The target was a PH domain-containing protein from Actinomycetes: MISWLRRALARLGGGVPLPEGFDGALDAEERVLASAASARGALVATNRGLWVPGESGARRIGWHLLNRAVWRDGVLVLTEAEEYRRVDGAVLLRDLPRRRFRLDRSGRLPDVVHARVTGSIKSTQYRELSVGGARFVRRRVPGVDGTVLQVRPDRETDEDALAEYAREVARRLEREEHGVG

The starting binder was a 124-residue nanobody: EVQLVESGGGVVQPGGSLRLSCAASGFTISSRPMYWYRQAAGIERELIASISPLGITTYVDSVKGRFTISRDNSENTMYLQMNSLRAEDTGLYYCAADKDGGFFDPDEKDFYYWGQGTLVTVSS

Computed backbone of the complex, before any changes:
């Protein structure tokens, strides 16, 4: 399959111009939804995630791995999360340091980021434990059928106790998703 | 000062419809993302719908196809049209805006302006 040709045609046929100098390698079925230039390089929103400038060129953040975005006074501030521990049926997240991007002409990019981040959320719940607690968020993963159960523990939470509890939460949510009245 | 005031809640039969309103003051409703949350008894608030400054809407799966978020910028008011209501839709409905104009952070309730809520009861 000629994947670079498909990507070139999608860029040309998608109707949304890409910023000059964007060096991300879009997947064959990846569609550009919006883009904006920044001093450090382009931000490009697609159906698969948000491409941001990185040290080795453009890097894509899945919509399910953005925990917060703030658009104010021409600056987009992003909080990316990383999966740092996997338990049966769930993954634990922690926030990465915030990144800031001044956008000269933002166009639709902030609205698309909002819609995609918020639209990835299928449910949220907070659960208290004997020590601390955690936020449980079921997110749609771009490009696949299905969701992931993300767990964002409070700082003081006993993570081994949380791992046991998270397994129970994941099983309960699975029954609710597959249960019919 | 910023205020959000919900109205339009009430008692309705299953399958019925209601339209909620959220009147905003202290900011222009189209200047930041706006949200509807609901809270059933005994659980925390859950996000159900959002609308962006340019009018892009999102919905959680449990309400998609039945609820429609909209706004009237001339009245500085957001709406939630709720159709095909179910017993599970019973709860206190809140409108919300992020104080900084941010997008989604389920752990940071103090970042939001909130209304007082309007009660929707779907009797079965």
């Amino acid at each position: 399959m000629i994947s670079w040709l498909r990507r070139a045609l999608a860029r040309l046929g998608g109707g949304v111009p890409l910023p000059e100098g964007f060096d991300g390698a879009l997947d064959a079925e990846e569609r550009v939804l919006a883009s904006a230039a920044s001093a450090r390089g382009a931000l490009v929103a697609t159906n698969r995630g948000l491409w941001v400038p990185g040290e080795s060129g453009a890097r894509r953040i899945g919509w399910h791995l953005l925990n917060r975005a703030v658009w104010r006074d021409g600056v987009l501030v992003l909080t990316e999360a990383e999966e740092y521990r996997r338990v049966d049926g769930a993954v634990l997240l922690r926030d990465l340091p915030r990144r800031r991007f001044r956008l000269d002409r933002s166009g639709r990019l902030p609205d698309v980021v909002h819609a995609r981040v918020t639209g990835s959320i299928k449910s949220t719940q907070y659960r208290e434990l004997s020590v601390g607690g955690a936020r449980f968020v079921r997110r749609r993963v771009p490009g696949v059928d299905g969701t992931v159960l993300q767990v964002r523990p409070d700082r003081e939470t006993d993570e081994d106790a949380l791992a046991e509890y998270a397994r129970e939460v994941a099983r309960r949510l699975e029954r609710e998703e597959h249960g019919v009245g | 000062e910023v205020q959000l005031v919900e109205s339009g809640g009430g008692v309705v039969q299953p399958g019925g419809s209601l339209r909620l309103s959220c009147a905003a003051s202290g900011f222009t409703i189209s200047s930041r993302p706006m949200y509807w949350y609901r809270q059933a008894a005994g659980i925390e608030r859950e996000l159900i719908a959002s609308i962006s400054p340019l009018g892009i809407t999102t919905y959680v799966d449990s309400v998609k196809g039945r609820f429609t978020i909209s706004r009237d910028n001339s009245e500085n008011t957001m709406y939630l049209q709720m159709n095909s209501l179910r017993a599970e839709d019973t709860g206190l409905y809140y409108c919300a805006a992020d104080k900084d104009g941010g997008f989604f952070d389920p752990d940071e309730k103090d970042f939001y302006y909130w209304g007082q809520g309007t009660l929707v009861t779907v009797s079965s």

Residues are numbered sequentially along each chain, without an antibody numbering scheme. Nothing here was measured; every structure and every outcome is a prediction.

The site combined a helical face, including target D111, H114, A115 and T118, with strands bearing R68, R72, R135 and R152. The binder's CDR1 and CDR2 loops met the helix. CDR3 laid F103 and F104 against largely nonpolar residues and paired its aspartates with the arginines.

## Mutant 1: S52R

With S52R in CDR2, the binder was predicted to fall far short of the parent sequence, meaning the best design so far. Serine had rested against target H114, whereas the mutant could not be placed reliably. Arginine was probably too long to fit beside the helix, and was dropped.

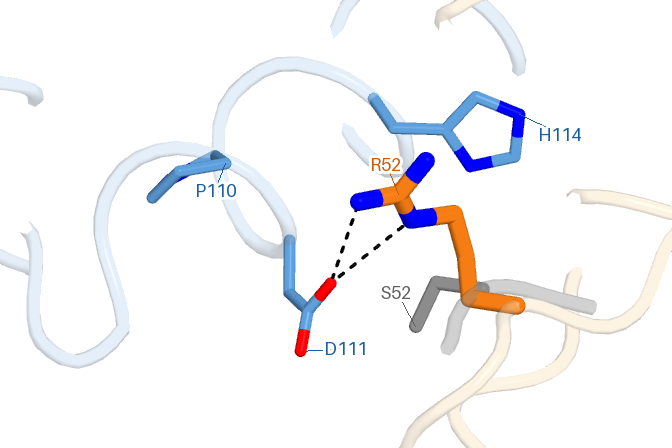
S52R near target P110, D111 and H114, with the old side chain gray, the new one orange and target residues blue. Throughout, dashed lines are the polar contacts of just the one model drawn; some don't hold up in repeat predictions, and the text doesn't count them.

## Mutant 2: P33L

The computed verdict on P33L in CDR1 was detrimental. Proline had also touched target H114, and leucine yielded no dependable pose. The compact ring, which was retained, may have both fitted the histidine and steadied the loop.

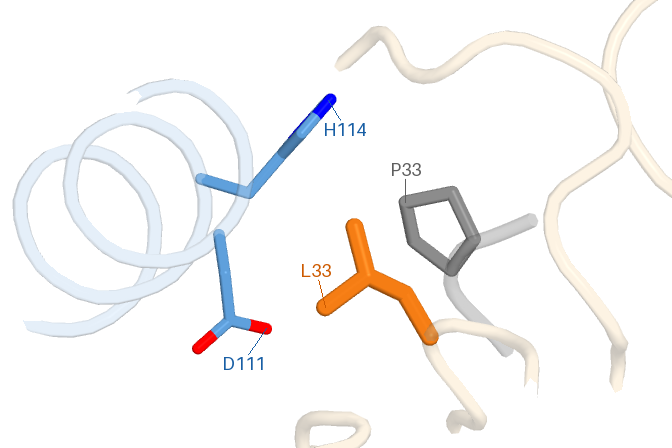
P33L beside target D111 and H114.

## Mutant 3: D100E, G102I, F104D

Together, D100E, G102I and F104D pushed predicted binding downward and were discarded. In the parent sequence, D100 paired with target R72, G102 grazed a strand, and F104 covered target V117, I121 and T124. The mutant's placement was uncertain. Burying a carboxylate on that largely nonpolar patch could be costly, but no swap was isolated.

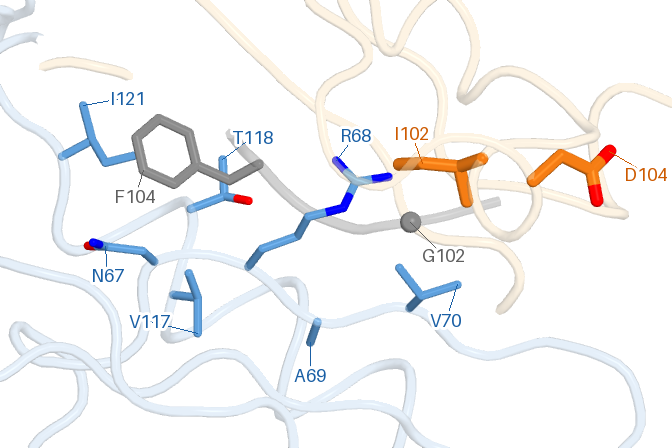
F104D and G102I laid onto the earlier pose, near target A69, V70, V117 and I121.

## Mutant 4: T58A, F103L

The T58A, F103L mutant was modelled as likely looser than the parent sequence and was set aside. T58 had contacted target A115, T118 and G119, while F103 lay against A69, P110, V113 and H114. No convincing pose emerged, and either smaller side chain might have left a gap.

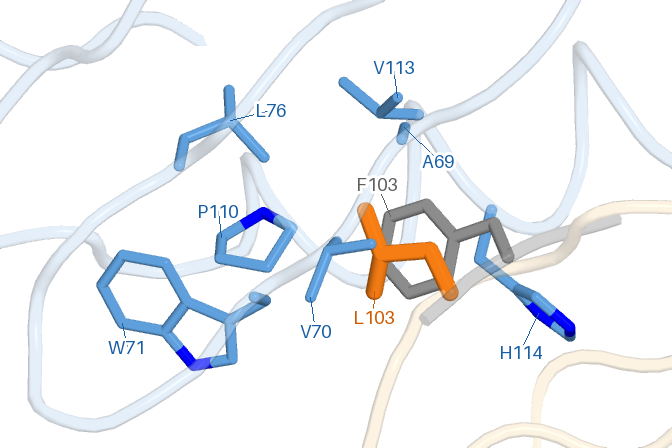
F103L among target A69, P110, V113 and H114.

## Mutant 5: G102I

Assessed alone, G102I was predicted to outperform the parent sequence by a wide margin, and was carried forward. Where glycine had only brushed target R68 to V70, isoleucine packed against W71 and H114 and hydrogen-bonded to W71, backbone to backbone. The backbone bond to target A69 passed from F103 to F104, while binder D98 lost its salt bridge to R68. The branched hydrocarbon apparently anchored CDR3 between strand and helix, a benefit masked in mutant 3.

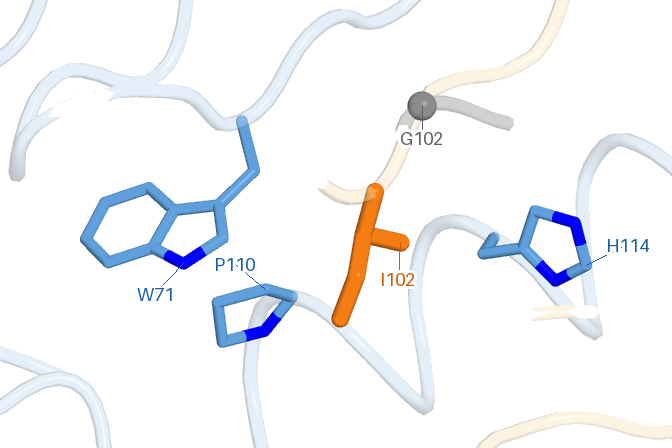
G102I with target W71, P110 and H114, the old binder laid onto the new pose.

## Mutant 6: S52T, P106L

The pair S52T and P106L was computed to be beneficial, and both entered the parent sequence. T52 kept serine's hydrogen bond to target D111 and added packing against D111 and H114. Proline had touched target I121; leucine also reached N67, V137 and R152 and formed a backbone bond with N67, plausibly using the amide hydrogen that proline lacks. Either swap could have contributed.

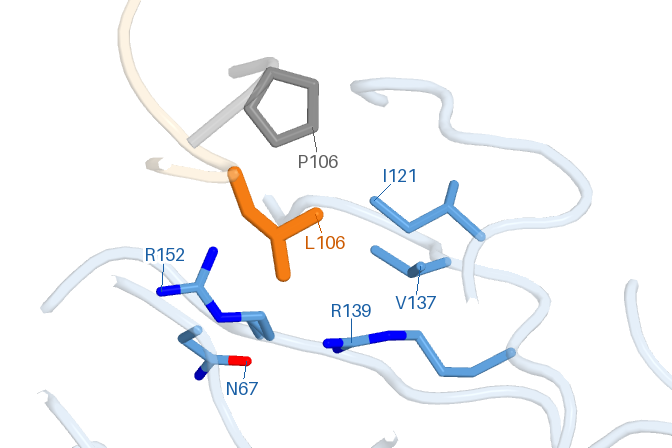
P106L with target N67, I121, V137 and R152, the old binder laid onto the new pose.

## Mutant 7: L54D, I102Q

L54D with I102Q drove predicted binding sharply downward, and neither was kept. L54 had leaned on target R108 and D111; aspartate paired with R108 but brought its negative charge close to D111. Q102 held on to target W71 and hydrogen-bonded to D111, but left H114. Repulsion, poorer nonpolar packing or both may have outweighed the new polar contacts.

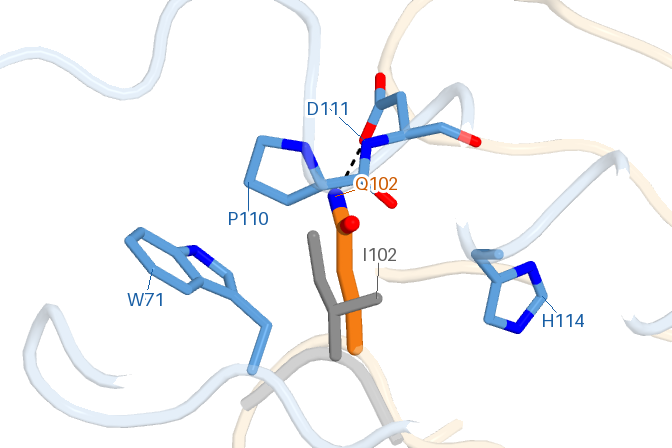
I102Q among target W71, P110, D111 and H114.

## Mutant 8: P53R

P53R gave a binder expected to be far looser than the parent sequence, which stood. Proline had scarcely reached target D111, whereas arginine made a salt bridge and a backbone hydrogen bond to it. Elsewhere, binder I56 lost target V112 and F104 lost R68. These contacts did not readily explain so large a decline.

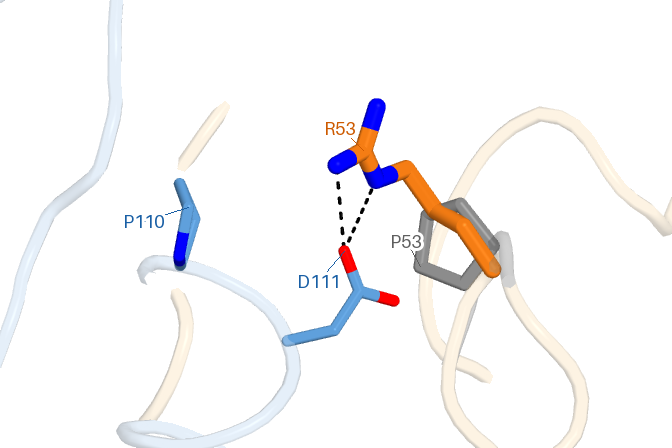
P53R beside target P110 and D111.

## Mutant 9: L106P

The reversion L106P underperformed the parent sequence in the prediction, so leucine stayed. Proline merely skimmed target T124, giving up leucine's packing and its backbone bond to N67, while binder D107 lost its salt bridge to R152. This single swap supported a real contribution from leucine in this background.

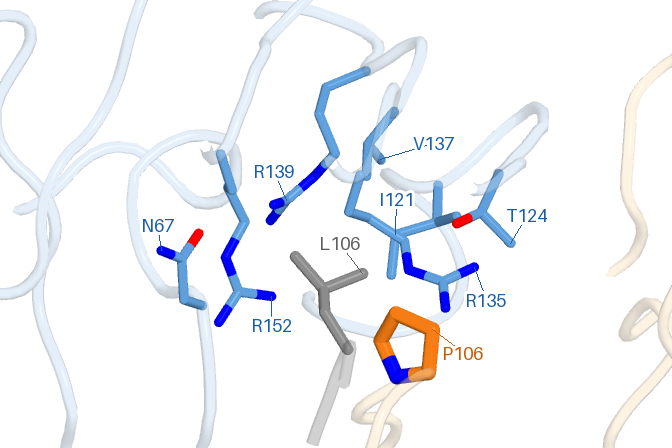
L106P near target N67, I121, T124, V137 and R152.

## Mutant 10: T58S

The modelled effect of T58S was detrimental, and threonine remained. Serine hydrogen-bonded to the backbone of target A115 but surrendered the packing against A115, T118 and G119. Threonine's methyl group seemed worth more on this surface of small residues than the new bond.

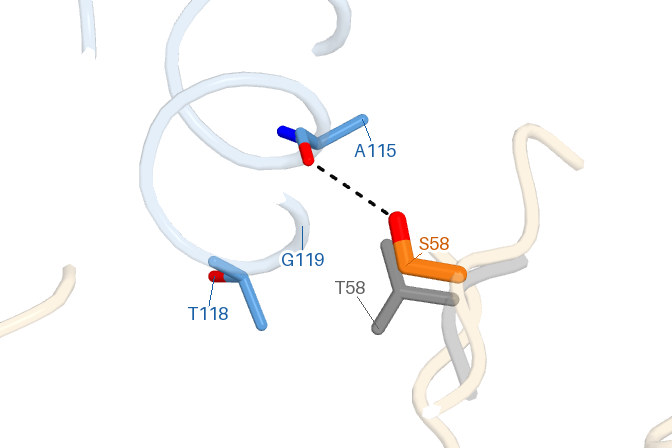
T58S against target A115, T118 and G119.

## Mutant 11: P33T, Y35Q

P33T and Y35Q sent expected binding steeply downward and were rejected. T33 still touched target H114, and Q35 preserved a hydrogen bond to it, but tyrosine's packing disappeared. Binder I102 also lost its backbone bond to target W71. The aromatic ring, proline's rigidity or both may have mattered.

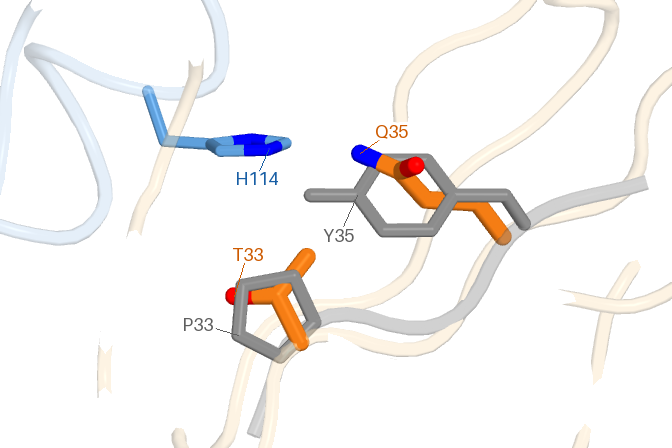
Y35Q and P33T around target H114.

## Mutant 12: L54N, T58I

With L54N and T58I, the binder was computed as likely far looser, leaving the parent sequence unchanged. L54 had lain against target R108 and D111, and T58 farther along the helix. The mutant had no trustworthy pose. Isoleucine may have crowded the helix, or asparagine may have replaced leucine's packing poorly.

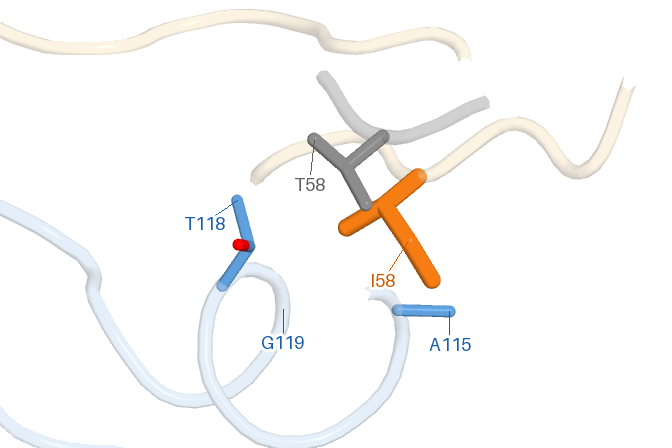
T58I near target A115, T118 and G119.

## Mutant 13: P33S, Y35Q, L106Q

Carrying P33S, Y35Q and L106Q, the binder was predicted to trail the parent sequence badly and went no further. S33 added a hydrogen bond to target H114, but Q35 almost lost touch with that residue. Q106 met target T124 in place of leucine's partners. Thinner packing in both regions was a plausible cause.

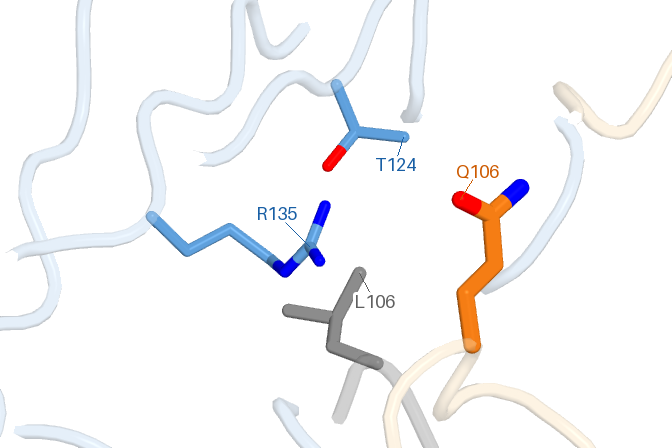
L106Q with target T124 and R135, the old binder laid onto the new pose.

## Mutant 14: T52Y, D100E

The prediction for T52Y with D100E was strongly detrimental, and both were dropped. Tyrosine exchanged threonine's hydrogen bond to target D111 for bonds to H114 and A115, and E100 turned a contact with target R72 into a salt bridge. However, binder L54 and I56 lost their packing against D111 and A115, suggesting that the large ring displaced its neighbours.

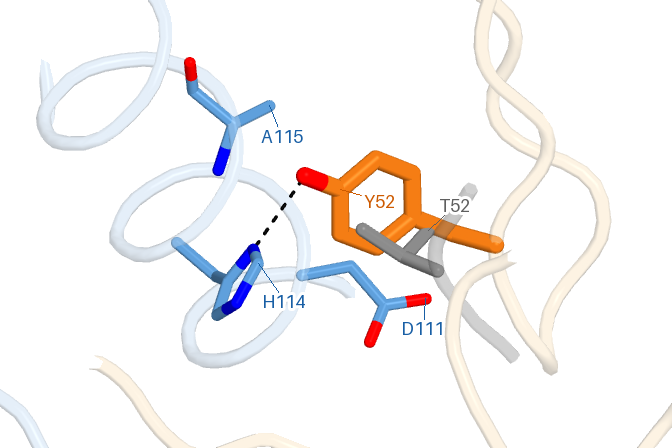
T52Y against target D111, H114 and A115.

## Mutant 15: P53R, L106P, D107W

In combination, P53R, L106P and D107W moved predicted binding upward, giving a new parent sequence. R53 formed a salt bridge with target D111, and P106 retained only I121 among leucine's partners. W107 traded aspartate's salt bridges to target R135 and R152 for packing across T124, Q125, R135 and V137. Because the other swaps had each been unfavorable alone, tryptophan's broad ring was the likeliest source of the gain, although it was never isolated and the swaps may have cooperated.

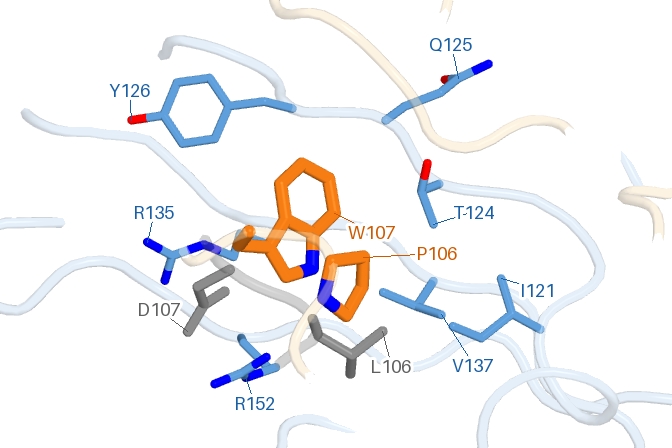
D107W and L106P near target I121, T124, Q125, R135 and V137.

## Mutant 16: L54Q, F104M

The L54Q, F104M mutant was modelled as likely looser than the parent sequence and was not adopted. Q54 kept contact with target D111 and added a hydrogen bond. M104 preserved the backbone bond to target A69 and contact with V117, but shifted from N67, T118 and I121 toward V113 and H114. A flexible chain may have covered this patch less well than a ring, though Q54 could have shared the blame.

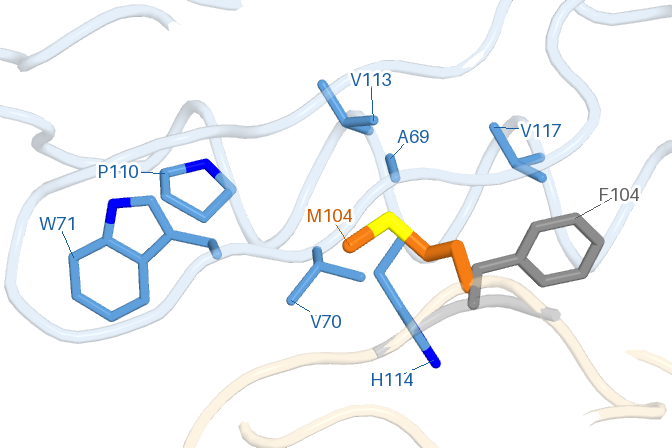
F104M among target A69, V113, H114 and V117.

## What the target favored

The best design was mutant 15, which differed from the start by S52T, P53R, G102I and D107W and was predicted to bind far better: EVQLVESGGGVVQPGGSLRLSCAASGFTISSRPMYWYRQAAGIERELIASITRLGITTYVDSVKGRFTISRDNSENTMYLQMNSLRAEDTGLYYCAADKDGIFFDPWEKDFYYWGQGTLVTVSS

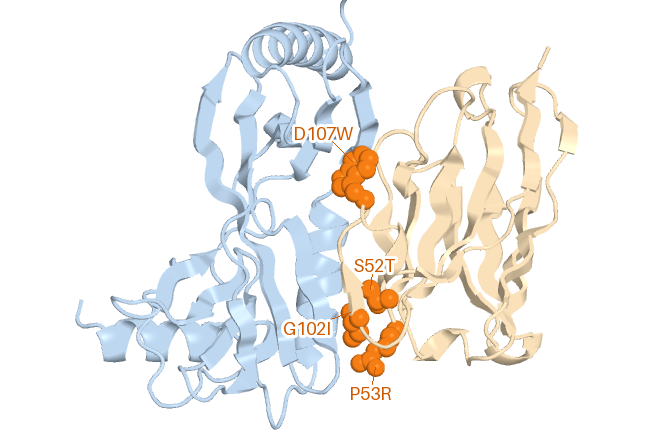
The final complex, with the target pale blue, the binder pale orange and side chains that differ from the start as orange spheres.

The predictions favored a hydrophobic CDR3 whose backbone paired with the target strand at A69 and W71. Isoleucine at binder position 102 had the clearest support, while the case for phenylalanines at 103 and 104 rested on combined swaps. Toward target V137, the preferred arrangements were leucine at 106 or, better, tryptophan at 107 alongside P106 and R53.

Against the helix, the predictions favored a close fit: binder P33 and Y35 around target H114, a small hydroxyl side chain at 52, leucine at 54 and threonine at 58. They disfavored bulk at 52, arginine at 53 as a lone swap, and mutants that put polar groups in place of nonpolar packing. Even at this arginine-rich site, an added salt bridge or hydrogen bond was a poor guide to predicted affinity when packing was lost along with it.